Researcher: The target is the ribosomal-protein-alanine N-acetyltransferase from Mimiviridae, possibly only one domain of it. The chosen site mixes exposed aromatic rings and greasy side chains with acids and polar groups. A binder has to cover the first without stranding the second. What does that ask of a small helical protein? Here are the two chains.

Target sequence: MRHKKRIRLAKRKDRIEIKELNERCLSENYDMAFFENIIGDKNSFVFEIDSLKVGYIMCDVNGHIVSFAVLEEYRKLGYGRRLLNECYANLKGKKVKQMSLNVRCDNEGAIKLYESFGFVKDYTVEEYYKDKMAAYFMLKSIDYGQKKNLILE
Starting binder: DEEDAAIEADFEKRLKALAKMVEEFERMAEDGDVDAEEIAEFSNRLFKKLLRLHRAIQNFRGRRRRFMKRYRRIAQRFHKLRGRIYGGGPQ

A model of the two together, with the target as the first chain:
């Protein structure tokens, strides 16, 4: 069976389906107005398979990934990395200088993905989640001619 | 040297300004009349300034550890406030 796979820029009309994915995949849930604002920044993408939305990445004007999820049934198939690549390419074309995100310190799979994509842990945000779990703030430079490594102290 | 002192003075000024912006962000979170678009715009401007100062401190060839520690305290408070304000907060 042939499946049409597509990553495309998120549009305001996608807000309900993105919110549904957020609620199914993540414990962190955002207001609809928040989704509309981030979608309006034109740095967010949806991953579709035969018109089904299987994942999304929401990114603000500063290159901060505010929410990122792939449906459990579609994980570990490289779709998360494809969303990251699309977001990165878009930010690079807009000359944004970095990508960043917060991730649960106990989410080893996500951390491994982000590190393999070139994110580096910068600092810890203590008691960031409702269950008091800390988050790592992770940062990746977007470089146009010279790669600039973050110096961690 | 004299150039380093000028850069350090600039860091002090910008760190103080950012701390005040985080206080204002917190007041916006407590005010029920501030709409989501206004909060998002302020948050984006504040975060842009945080990221720019972060890069400036990291690129400083002089003594930067003191400034990075202060920066990180401000940045941590910003992230916690943003999580609480947007309704998605830590879970």
């Amino acid at each position: 069976m042939r499946h049409k796979k597509r990553i495309r820029l998120a549009k305001r009309k996608d807000r309900i389906e993105i919110k549904e994915l957020n609620e199914r995949c993540l414990s962190e849930n955002y207001d609809m107005a928040f989704f509309e604002n981030i979608i309006g920044d034109k740095n967010s993408f949806v991953f579709e398979i035969d018109s089904l939305k299987v994942g999304y990445i929401m990114c603000d004007v500063n290159g901060h990934i505010v929410s990122f999820a792939v449906l459990e049934e579609y994980r570990k198939l490289g779709y998360g990395r494809r969303l990251l690549n699309e977001c990165y390419a878009n930010l690079k074309g807009k000359k944004v200088k970095q990508m960043s995100l917060n991730v649960r310190c106990d989410n080893e799979g996500a951390i491994k993905l982000y590190e393999s994509f070139g994110f580096v842990k910068d600092y810890t945000v203590e008691e960031y989640y409702k269950d008091k779990m800390a988050a790592y703030f992770m940062l990746k430079s977007i470089d146009y001619g010279q790669k600039k490594n973050l110096i961690l102290e | 040297d004299e150039e380093d002192a000028a850069i350090e003075a600039d860091f002090e000024k910008r760190l103080k300004a950012l701390a005040k912006m985080v206080e204002e962000f917190e007041r916006m979170a407590e005010d029920g009349d501030v709409d989501a678009e206004e909060i998002a715009e302020f948050s984006n401007r504040l975060f842009k300034k945080l990221l720019r100062l972060h890069r400036a401190i990291q690129n400083f060839r002089g003594r930067r550890r003191r400034f990075m520690k202060r920066y990180r305290r401000i940045a941590q408070r910003f992230h916690k406030l943003r999580g609480r304000i947007y309704g998605g907060g830590p879970q």

Modeller: It asks for side chains matched patch by patch: bulk against the rings, positive charge near the acids, hydrogen bonds for the polar groups. Every structure here, and the direction of every binding change, is computed; no measurement has confirmed any of it. Each round alters the current lead, the best design so far.

Researcher: Round one combines E37K, R55K, K80R and R82M. On binder helix 2, Glu37 only skims target Asn37, while Arg55 hydrogen-bonds target Gln98. On helix 3, Lys80 packs against target Val125, and Arg82 has a salt bridge to target Asp60 and both packs on and hydrogen-bonds target His64. Is this variant expected to keep, gain or lose binding?

Modeller: It is likely to lose binding, by a large margin, so the current lead stays. Lys37, Lys55 and Met82 hold no steady target contact, and binder Leu51 lets go of target Asn62. Arg80 does hydrogen-bond the backbone of target Glu126. Uncharged Met82 cannot replace the salt bridge, which may be part of the loss, but the four mutations are not separated.

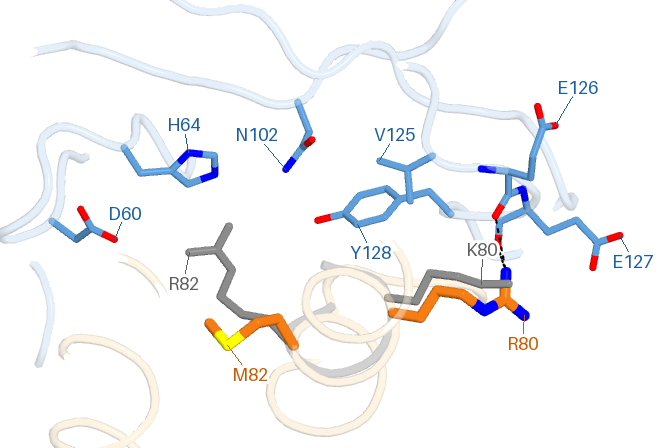
Close-up of K80R and R82M, with the old side chains gray, the new ones orange, and target residues Asp60, His64, Asn102, Val125, Glu126, Glu127 and Tyr128 blue. Here and below, any dashes link polar atoms that lie close in one sampled model; a bond that most other predictions lack is treated as absent in the text.

Researcher: Round two is Q58Y, K80Y, Y86I and G87T. Gln58, on helix 2, touches nothing, and Lys80 packs on target Val125. Tyr86, at the end of helix 3, packs on target Tyr30 and Phe34 and shares a backbone hydrogen bond with Asp31. Gly87, in the loop, lies near target Asn29 and Asp31. Would this variant be preferred over the current lead?

Modeller: No, the current lead is predicted to bind better, and it stays. Ile86 still packs on Tyr30 and Phe34 but loses the backbone bond, and Tyr80 only grazes Glu127 and Tyr128. Thr87 gains packing on Tyr30, and binder His79 gains a hydrogen bond to target Asn102, while binder Pro90 loses Tyr128. Isoleucine's lack of an aromatic ring may matter here, though the mutations came together.

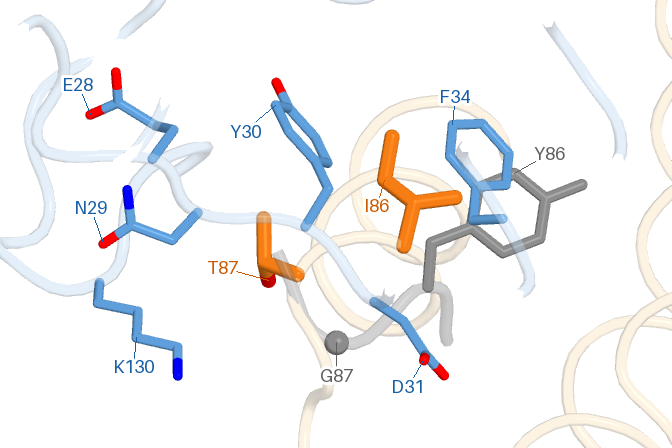
Close-up of Y86I and G87T, with target residues Glu28, Asn29, Tyr30, Asp31, Phe34 and Lys130.

Researcher: Round three is E37F, N59Q, R64E and Q91Y. Glu37 skims target Asn37; Asn59 and Arg64, near the turn between helices 2 and 3, touch nothing; Gln91, the last residue, packs on target Glu28 and Lys130. Is this variant worse at binding than the current lead?

Modeller: No, the two are predicted to be comparable, and the current lead stays. Phe37 sits as lightly on Asn37 as before, and the changes at 59 and 64 remain out of contact. Tyr91 finds no steady partner, and Pro90 loses target Tyr128. The contacts do not explain why those losses cost so little.

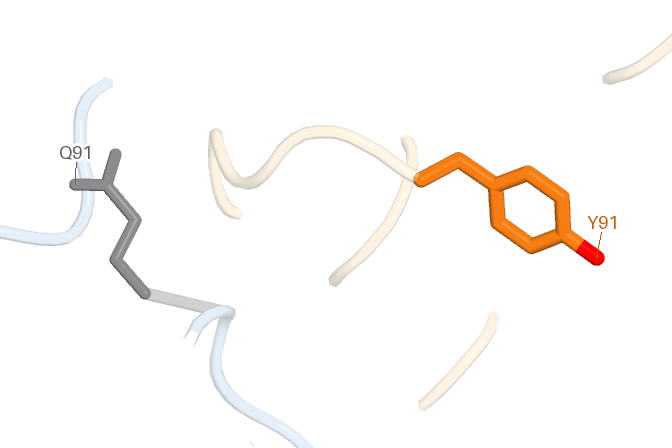
Close-up of Q91Y, with the old binder laid onto the new pose and no target residue close enough to be drawn.

Researcher: Round four is E37R, F47V, R82K and Y86V. Phe47, midway along helix 2, packs on target Asn62, His64 and Phe137. Arg82 serves Asp60 and His64, Tyr86 covers Tyr30 and Phe34, and Glu37 adds little. Does this variant lose or gain affinity?

Modeller: It is predicted to lose affinity heavily, so the current lead stays. The model gives no dependable placement for this variant, so its new contacts cannot be read. Both valines are smaller than the aromatic residues they replace and lack their rings. That may weaken the packing, but the blame cannot be divided.

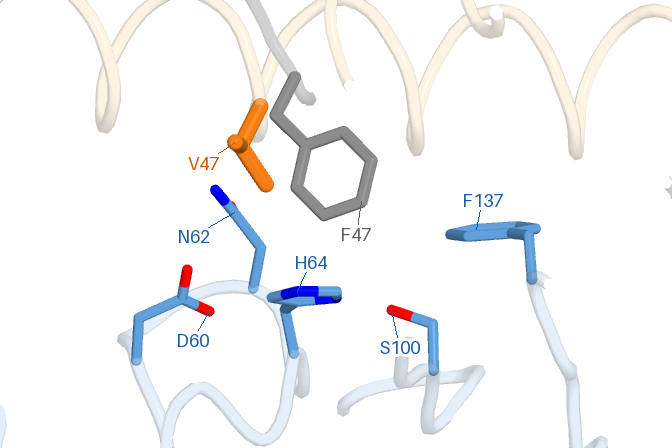
Close-up of F47V, with target residues Asp60, Asn62, His64, Ser100 and Phe137.

Researcher: Round five is A40D, R72M, R82Y and Q91L. Ala40, on helix 2, packs on target Asn37. Arg72, on helix 3, has a salt bridge to target Asp122 and packs on Tyr123. Arg82 and Gln91 have the roles already described. Should I expect a boost in binding?

Modeller: No, expect a steep decline; the current lead stays. Asp40 gains a hydrogen bond to Asn37 and Met72 keeps Tyr123, but Tyr82 only brushes its neighbors and Leu91 touches nothing steadily. Binder Leu51, Gln76 and Pro90 also lose packing on target Asn62, Val125 and Tyr128 respectively. Removing two positive charges that faced Asp60 and Asp122 probably hurts, although other changes could contribute.

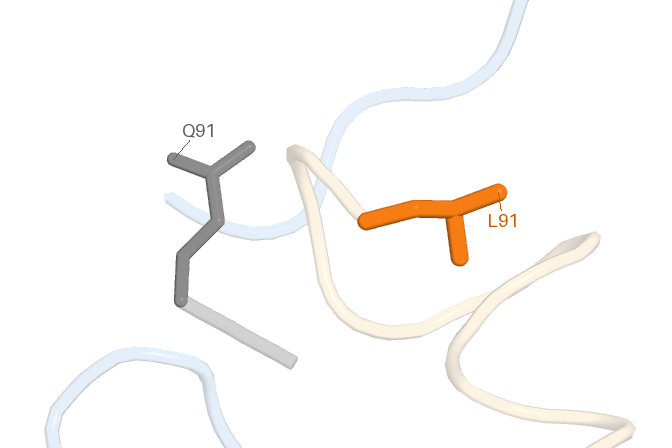
Close-up of Q91L, with the old binder laid onto the new pose and no target residue close enough to be drawn.

Researcher: Round six is F47V, H54R, R72Q and Q76R. Phe47 and Arg72 have the contacts given above. His54, on helix 2, hydrogen-bonds target Asp122, while Gln76, on helix 3, hydrogen-bonds the backbone of Thr124 and packs on Val125. Is binding expected to be kept, gained or lost?

Modeller: Binding is likely to be lost, again by a wide margin, and the current lead stays. No reliable placement emerges, so I cannot say what the new side chains touch. The smaller, ringless Val47 is a plausible contributor, but this round does not isolate it.

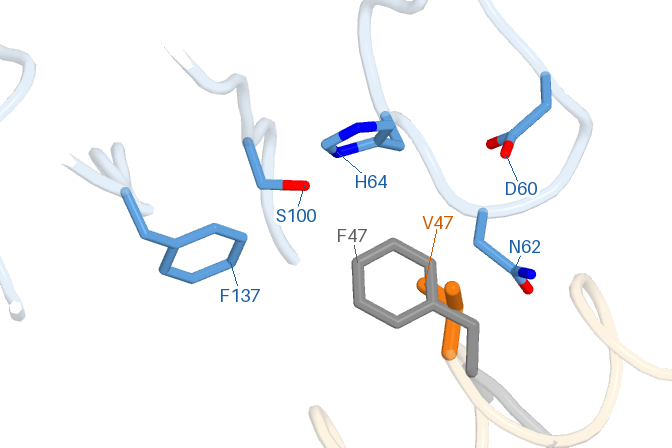
Close-up of F47V, with target residues Asp60, Asn62, His64, Ser100 and Phe137.

Researcher: Round seven is A36K, E37V, Q58L and P90E. Ala36, early in helix 2, lightly touches target Ala33 and Asn37, as Glu37 does Asn37. Gln58 is idle, and Pro90, in the tail, packs on target Tyr128 and Tyr129. Would this variant be preferred for engaging the target?

Modeller: No; neither is predicted to bind better, so the current lead stays. Glu90 keeps both tyrosines, adds packing on Glu28, and its backbone hydrogen-bonds Tyr30. Lys36 makes only light contact with Asp31 and Ala33, while Val37 and Leu58 make none that lasts. Setting one acid against another, Glu90 beside Glu28, may offset the tail's gains.

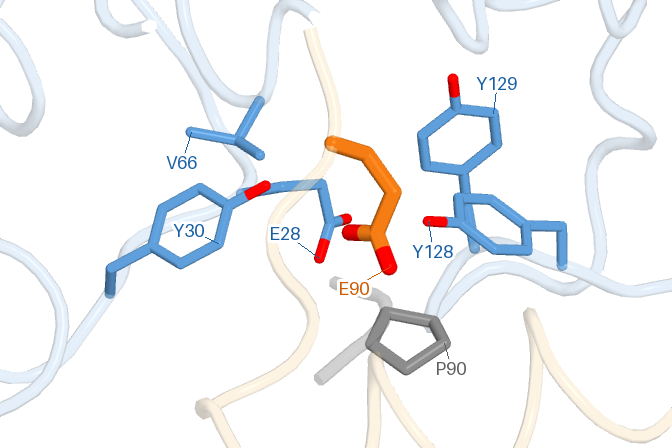
Close-up of P90E, with the old binder laid onto the new pose and target residues Glu28, Tyr30, Val66, Tyr128 and Tyr129.

Researcher: Round eight is A40W, F47L, P90N and Q91R. The old residues pack on target Asn37 from position 40, on Asn62, His64 and Phe137 from 47, on Tyr128 and Tyr129 from 90, and on Glu28 and Lys130 from 91. Is the variant worse than the current lead?

Modeller: Yes, it is predicted to be much worse, and the current lead stays. Trp40 spreads over Phe34, Asn37, Ile38 and Asp60, yet Leu47 no longer reaches Phe137. Asn90 only skims Lys130, Arg91 has no steady contact, and Leu51 loses Asn62. Leucine's missing ring at 47 may count, but a misfit at 40 or in the tail could too.

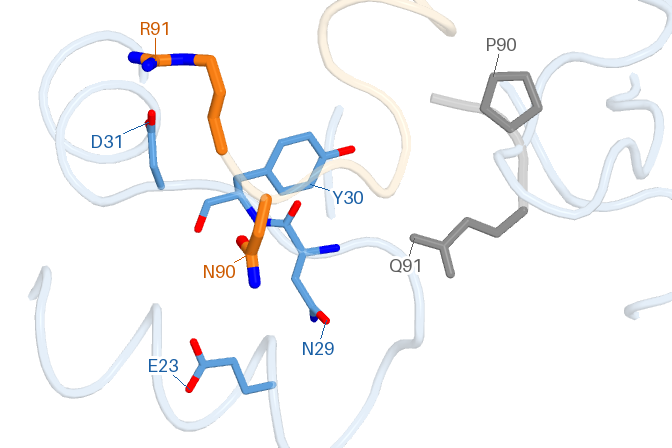
Close-up of P90N and Q91R, with the old binder laid onto the new pose and target residues Glu23, Asn29, Tyr30 and Asp31.

Researcher: Round nine is a single mutation, A36F, at that light contact with target Ala33 and Asn37. Does it lose or gain affinity?

Modeller: It is predicted to gain affinity, and A36F is carried into the current lead. Phe36 packs firmly on Ala33, Phe34 and Asn37. His79 also gains a hydrogen bond to Asn102, while Phe47 gives up Phe137. The larger aromatic surface probably suits this patch, and here the gain belongs to one mutation.

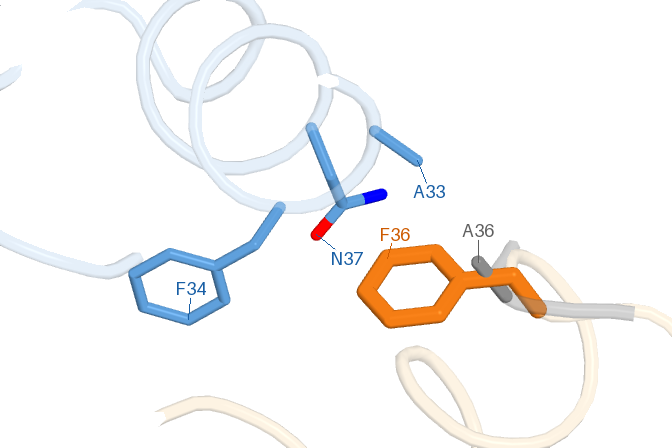
Close-up of A36F, with target residues Ala33, Phe34 and Asn37.

Researcher: Round ten is F47L alone. In the current lead, Phe47 packs on target His64. Should I expect a boost?

Modeller: No, expect a large decline; the current lead stays. Leu47 touches both Asn62 and His64, but Leu51 loses Asn62 and Lys80 loses Val125. Since nothing else changed, the predicted drop is due to this substitution. Leucine's smaller, non-aromatic side chain is the likeliest reason.

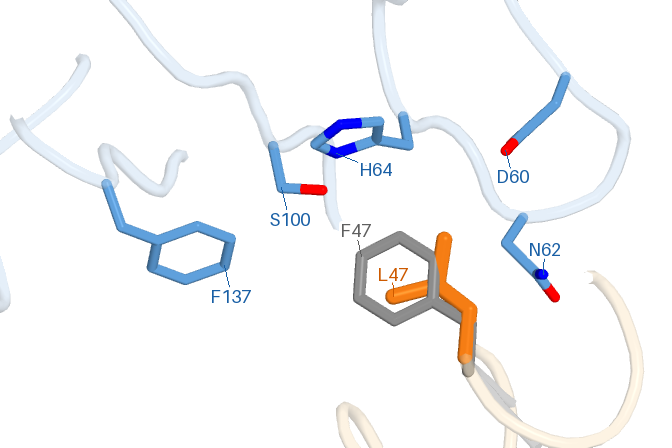
Close-up of F47L, with target residues Asp60, Asn62, His64, Ser100 and Phe137.

Researcher: Round eleven is F47G, K48R, H79Y and K80R. Phe47 packs on target His64 and Lys48 skims Asn62. His79, on helix 3, hydrogen-bonds Asn102 and Tyr123 and packs on Tyr123, Val125, Tyr128 and Phe137. Lys80 packs on Val125 and hydrogen-bonds the backbone of Glu126. Is binding expected to be kept, gained or lost?

Modeller: It is likely to be lost, by a large margin, and the current lead stays. Gly47 barely meets Asn62, and Arg48 does no more than Lys48 did. Tyr79 packs on His64 and Phe137 without the former hydrogen bonds, Arg80 keeps only the bond to Glu126's backbone, and Ala75 loses Tyr123. Glycine has no side chain to fill Phe47's place, a likely but not isolated cause.

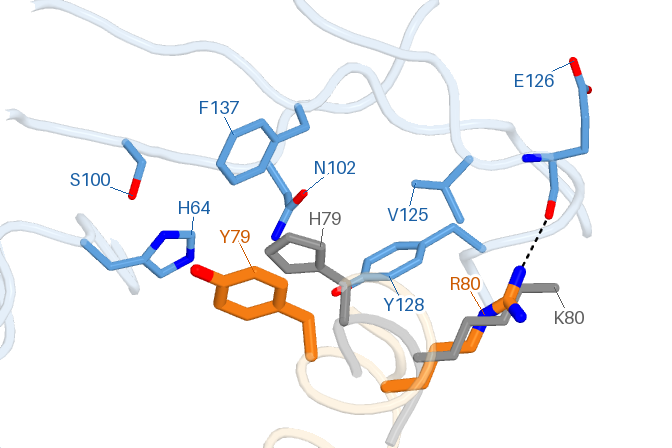
Close-up of H79Y and K80R, with target residues His64, Ser100, Asn102, Val125, Glu126, Tyr128 and Phe137.

Researcher: Round twelve is P90L alone. In the current lead, Pro90 just grazes target Lys130. Would the variant be preferred?

Modeller: No; neither is predicted to bind better, and the current lead stays. Leu90 grazes Lys130 just as proline did, so the added greasy surface apparently finds nothing to cover.

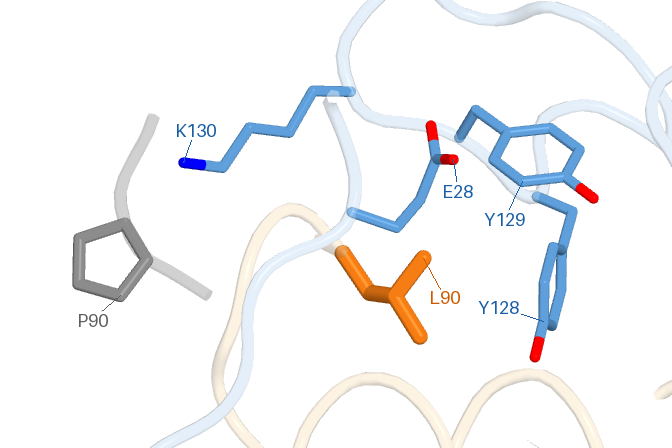
Close-up of P90L, with the old binder laid onto the new pose and target residues Glu28, Tyr128, Tyr129 and Lys130.

Researcher: Round thirteen is R52K, G83K, P90L and Q91N. Arg52, on helix 2, and Gly83, on helix 3, have no steady contact; Pro90 grazes target Lys130 and Gln91 packs on it. Is this variant worse than the current lead?

Modeller: No, it is predicted to be better, and all four mutations are carried forward. Lys83 forms a salt bridge with Glu28 and packs on Tyr128. Leu90 now packs on Ser67, Phe68 and Leu101, and its backbone hydrogen-bonds Tyr129. Asn91's side chain hydrogen-bonds Ser27 and the backbones of Cys25 and Ser27; it also packs on Leu26, with backbone bonds to Arg104 and Asn107. Gly89's backbone gains Tyr30, while Lys52 stays idle. Matched charge at 83 and a better-seated tail may both help, but their shares are unknown.

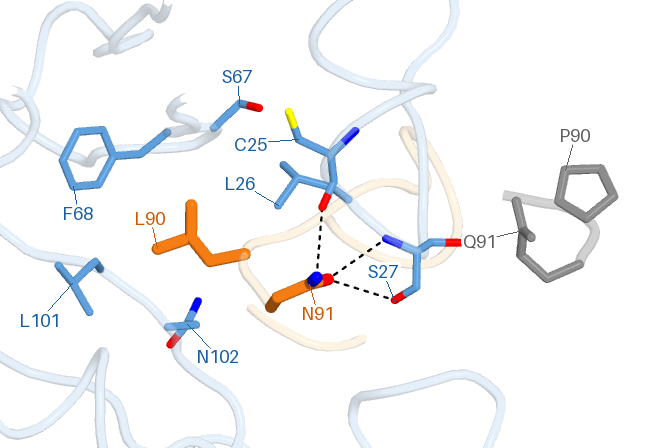
Close-up of P90L and Q91N, with the old binder laid onto the new pose and target residues Cys25, Leu26, Ser27, Ser67, Phe68, Leu101 and Asn102.

Researcher: Round fourteen is N44T, Q58E, Y71W and L90R. Asn44, on helix 2, packs on target Val61 and its backbone hydrogen-bonds Asn62. Gln58 lies near Asp122 and Leu139, Tyr71 near Tyr123, and Leu90 on its new greasy patch. Does the variant lose or gain affinity?

Modeller: It is predicted to lose affinity, and the current lead stays. Arg90 has no steady contact, Thr44 keeps only the backbone bond, and Glu58 puts like charge near Asp122. Trp71 does pack on Tyr123, but His79 and Gln76 lose that tyrosine. Small gains by Phe47, His54 and Gln76 do not prevent the decline. A charged arginine is probably a poor match for Phe68 and Leu101, though it is one change of four.

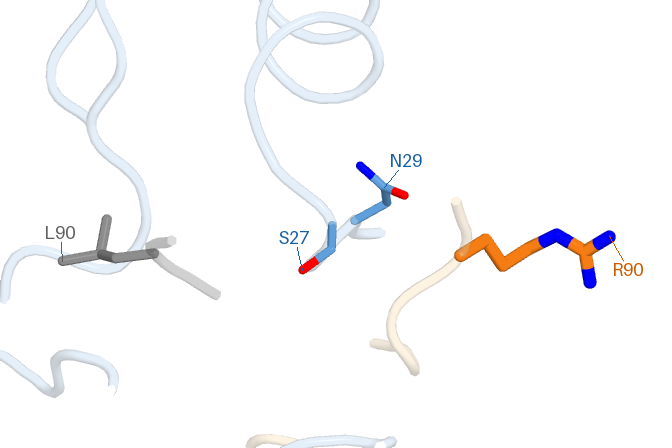
Close-up of L90R, with the old binder laid onto the new pose and target residues Ser27 and Asn29.

Researcher: Round fifteen is L51Q, R55S, K80V and K83H. Leu51 packs on target Asn62 and Gln98; Arg55 packs on Lys97 and hydrogen-bonds Gln98. Lys80 holds Val125 and the backbone of Glu126, and Lys83 holds Glu28 and Tyr128. Should I expect a boost?

Modeller: No, expect a decline; the current lead stays. Gln51 hydrogen-bonds Asn62's backbone and still packs on Gln98, and His83 hydrogen-bonds Glu28 and Tyr128 and packs on Tyr30 and Tyr128. Ser55 and Val80, however, are left with light touches. Phe47 gains Asn62, but His79 loses Val125, and the tail loses backbone bonding at Gly88 and Asn91's bond to Cys25. Serine may simply be too short to do Arg55's work, though the round cannot prove it.

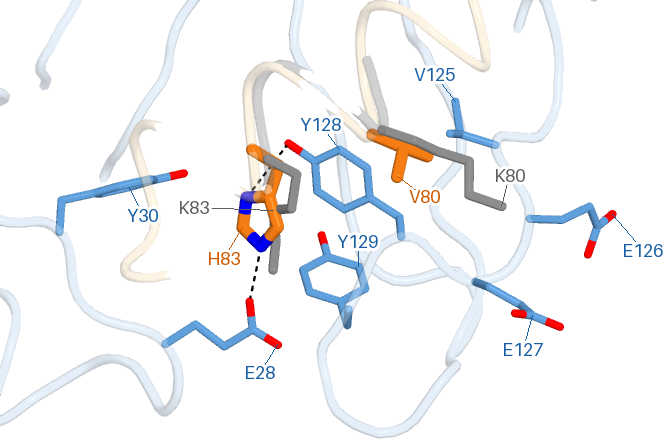
Close-up of K80V and K83H, with target residues Glu28, Tyr30, Val125, Glu126, Glu127, Tyr128 and Tyr129.

Researcher: Round sixteen is D33A alone, in the loop before helix 2, where Asp33 touches nothing on the target. Is binding expected to be kept, gained or lost?

Modeller: It is likely to be kept, and the current lead stays. Ala33 is equally out of contact, which fits the lack of change.

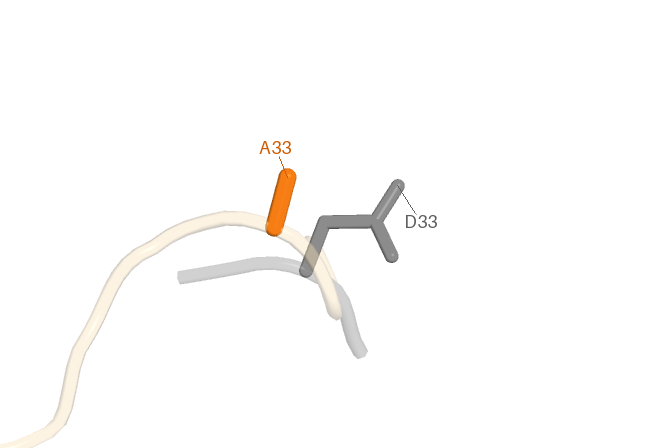
Close-up of D33A, with no target residue close enough to be drawn.

Researcher: Round seventeen is N59M, R72Y, K80E and N91D. Asn59 is idle; Arg72 pairs with target Asp122 and packs on Tyr123; Lys80 and Asn91 keep the contacts already described. Would this variant be preferred?

Modeller: No; neither is predicted to bind better, so the current lead stays. Tyr72 gives up the salt bridge but still packs on Tyr123. Glu80 has no steady contact, Met59 stays idle, and Asp91 loses only the bond to Cys25's backbone. Phe47 regains Phe137, and Gln76 trades Tyr123 for Glu126. Those gains may balance the losses.

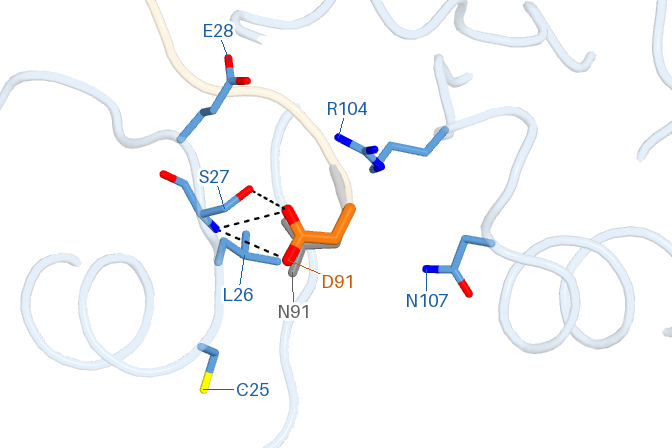
Close-up of N91D, with target residues Cys25, Leu26, Ser27, Glu28, Arg104 and Asn107.

Researcher: Round eighteen is L18I, N44K, Q76R and Y86F. Leu18, on helix 1, is out of contact. Asn44 packs on target Val61, with its backbone bonded to Asn62; Gln76 packs on Tyr123, Thr124 and Val125; Tyr86 packs on Tyr30 and Phe34. Is it worse than the current lead?

Modeller: No, it is predicted to be better, and all four mutations are carried forward. Lys44 keeps its old contacts and adds a salt bridge to Asp41 and a hydrogen bond to Asn37. Arg76 packs on Tyr123 and hydrogen-bonds Thr124's backbone, Phe86 covers the same two rings, and Ile18 stays idle. Glu37 and Glu41 gain hydrogen bonds to Asn37, despite Glu41 lying near like-charged Asp41. Phe36 loses Asn37, and Arg82 loses its salt bridge. Lysine's charge suits Asp41, a likely but unisolated help.

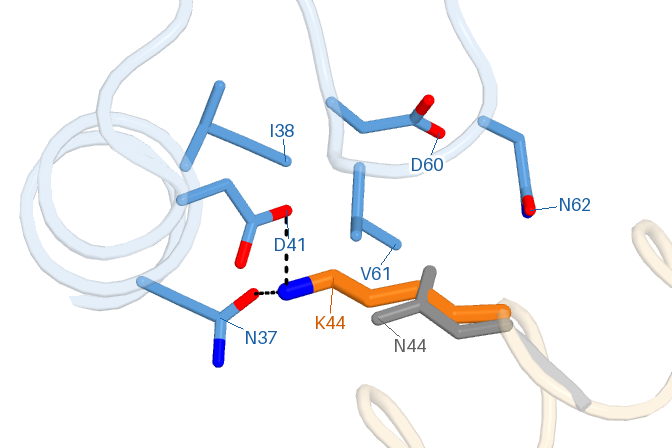
Close-up of N44K, with target residues Asn37, Ile38, Asp41, Asp60, Val61 and Asn62.

Researcher: So which design stands at the end?

Modeller: The round-eighteen design is the overall best, predicted to bind far better than the start.

Final binder: DEEDAAIEADFEKRLKAIAKMVEEFERMAEDGDVDFEEIAEFSKRLFKKLLKLHRAIQNFRGRRRRFMKRYRRIARRFHKLRKRIFGGGLN

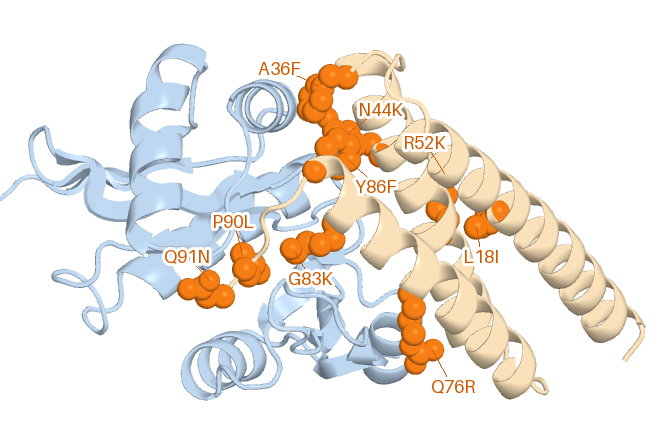
The whole final complex, with the target pale blue, the binder pale orange, and the side chains that differ from the start shown as orange spheres.

Researcher: What does this target want from a binder?

Modeller: The predictions favor aromatic bulk at two points on helix 2. Phe36 against Ala33 and Phe34 and Phe47 against His64 and Phe137 have the clearest support, because A36F and F47L were each tried alone. Valine and glycine at 47 also appear only in much weaker variants. Position 86 seems to want a ring over Tyr30 and Phe34: phenylalanine serves, while isoleucine and valine appear only in declines.

Positive charge is favored where acids wait: Lys44 by Asp41 and Lys83 by Glu28, though both arrived in company. Keep Arg82 for His64, since every replacement came with a large predicted loss; its salt bridge to Asp60 looks dispensable. Arg72's charge is less certain, because tyrosine was tolerated there.

In the tail, favor a greasy Leu90 together with a small polar Asn91. Leucine at 90 did nothing alone, and aspartate at 91 was tolerated. Avoid shrinking Phe47, and be wary of arginine at 90 or a short side chain at 55. Positions that never reach the target, such as 33, offer little to gain.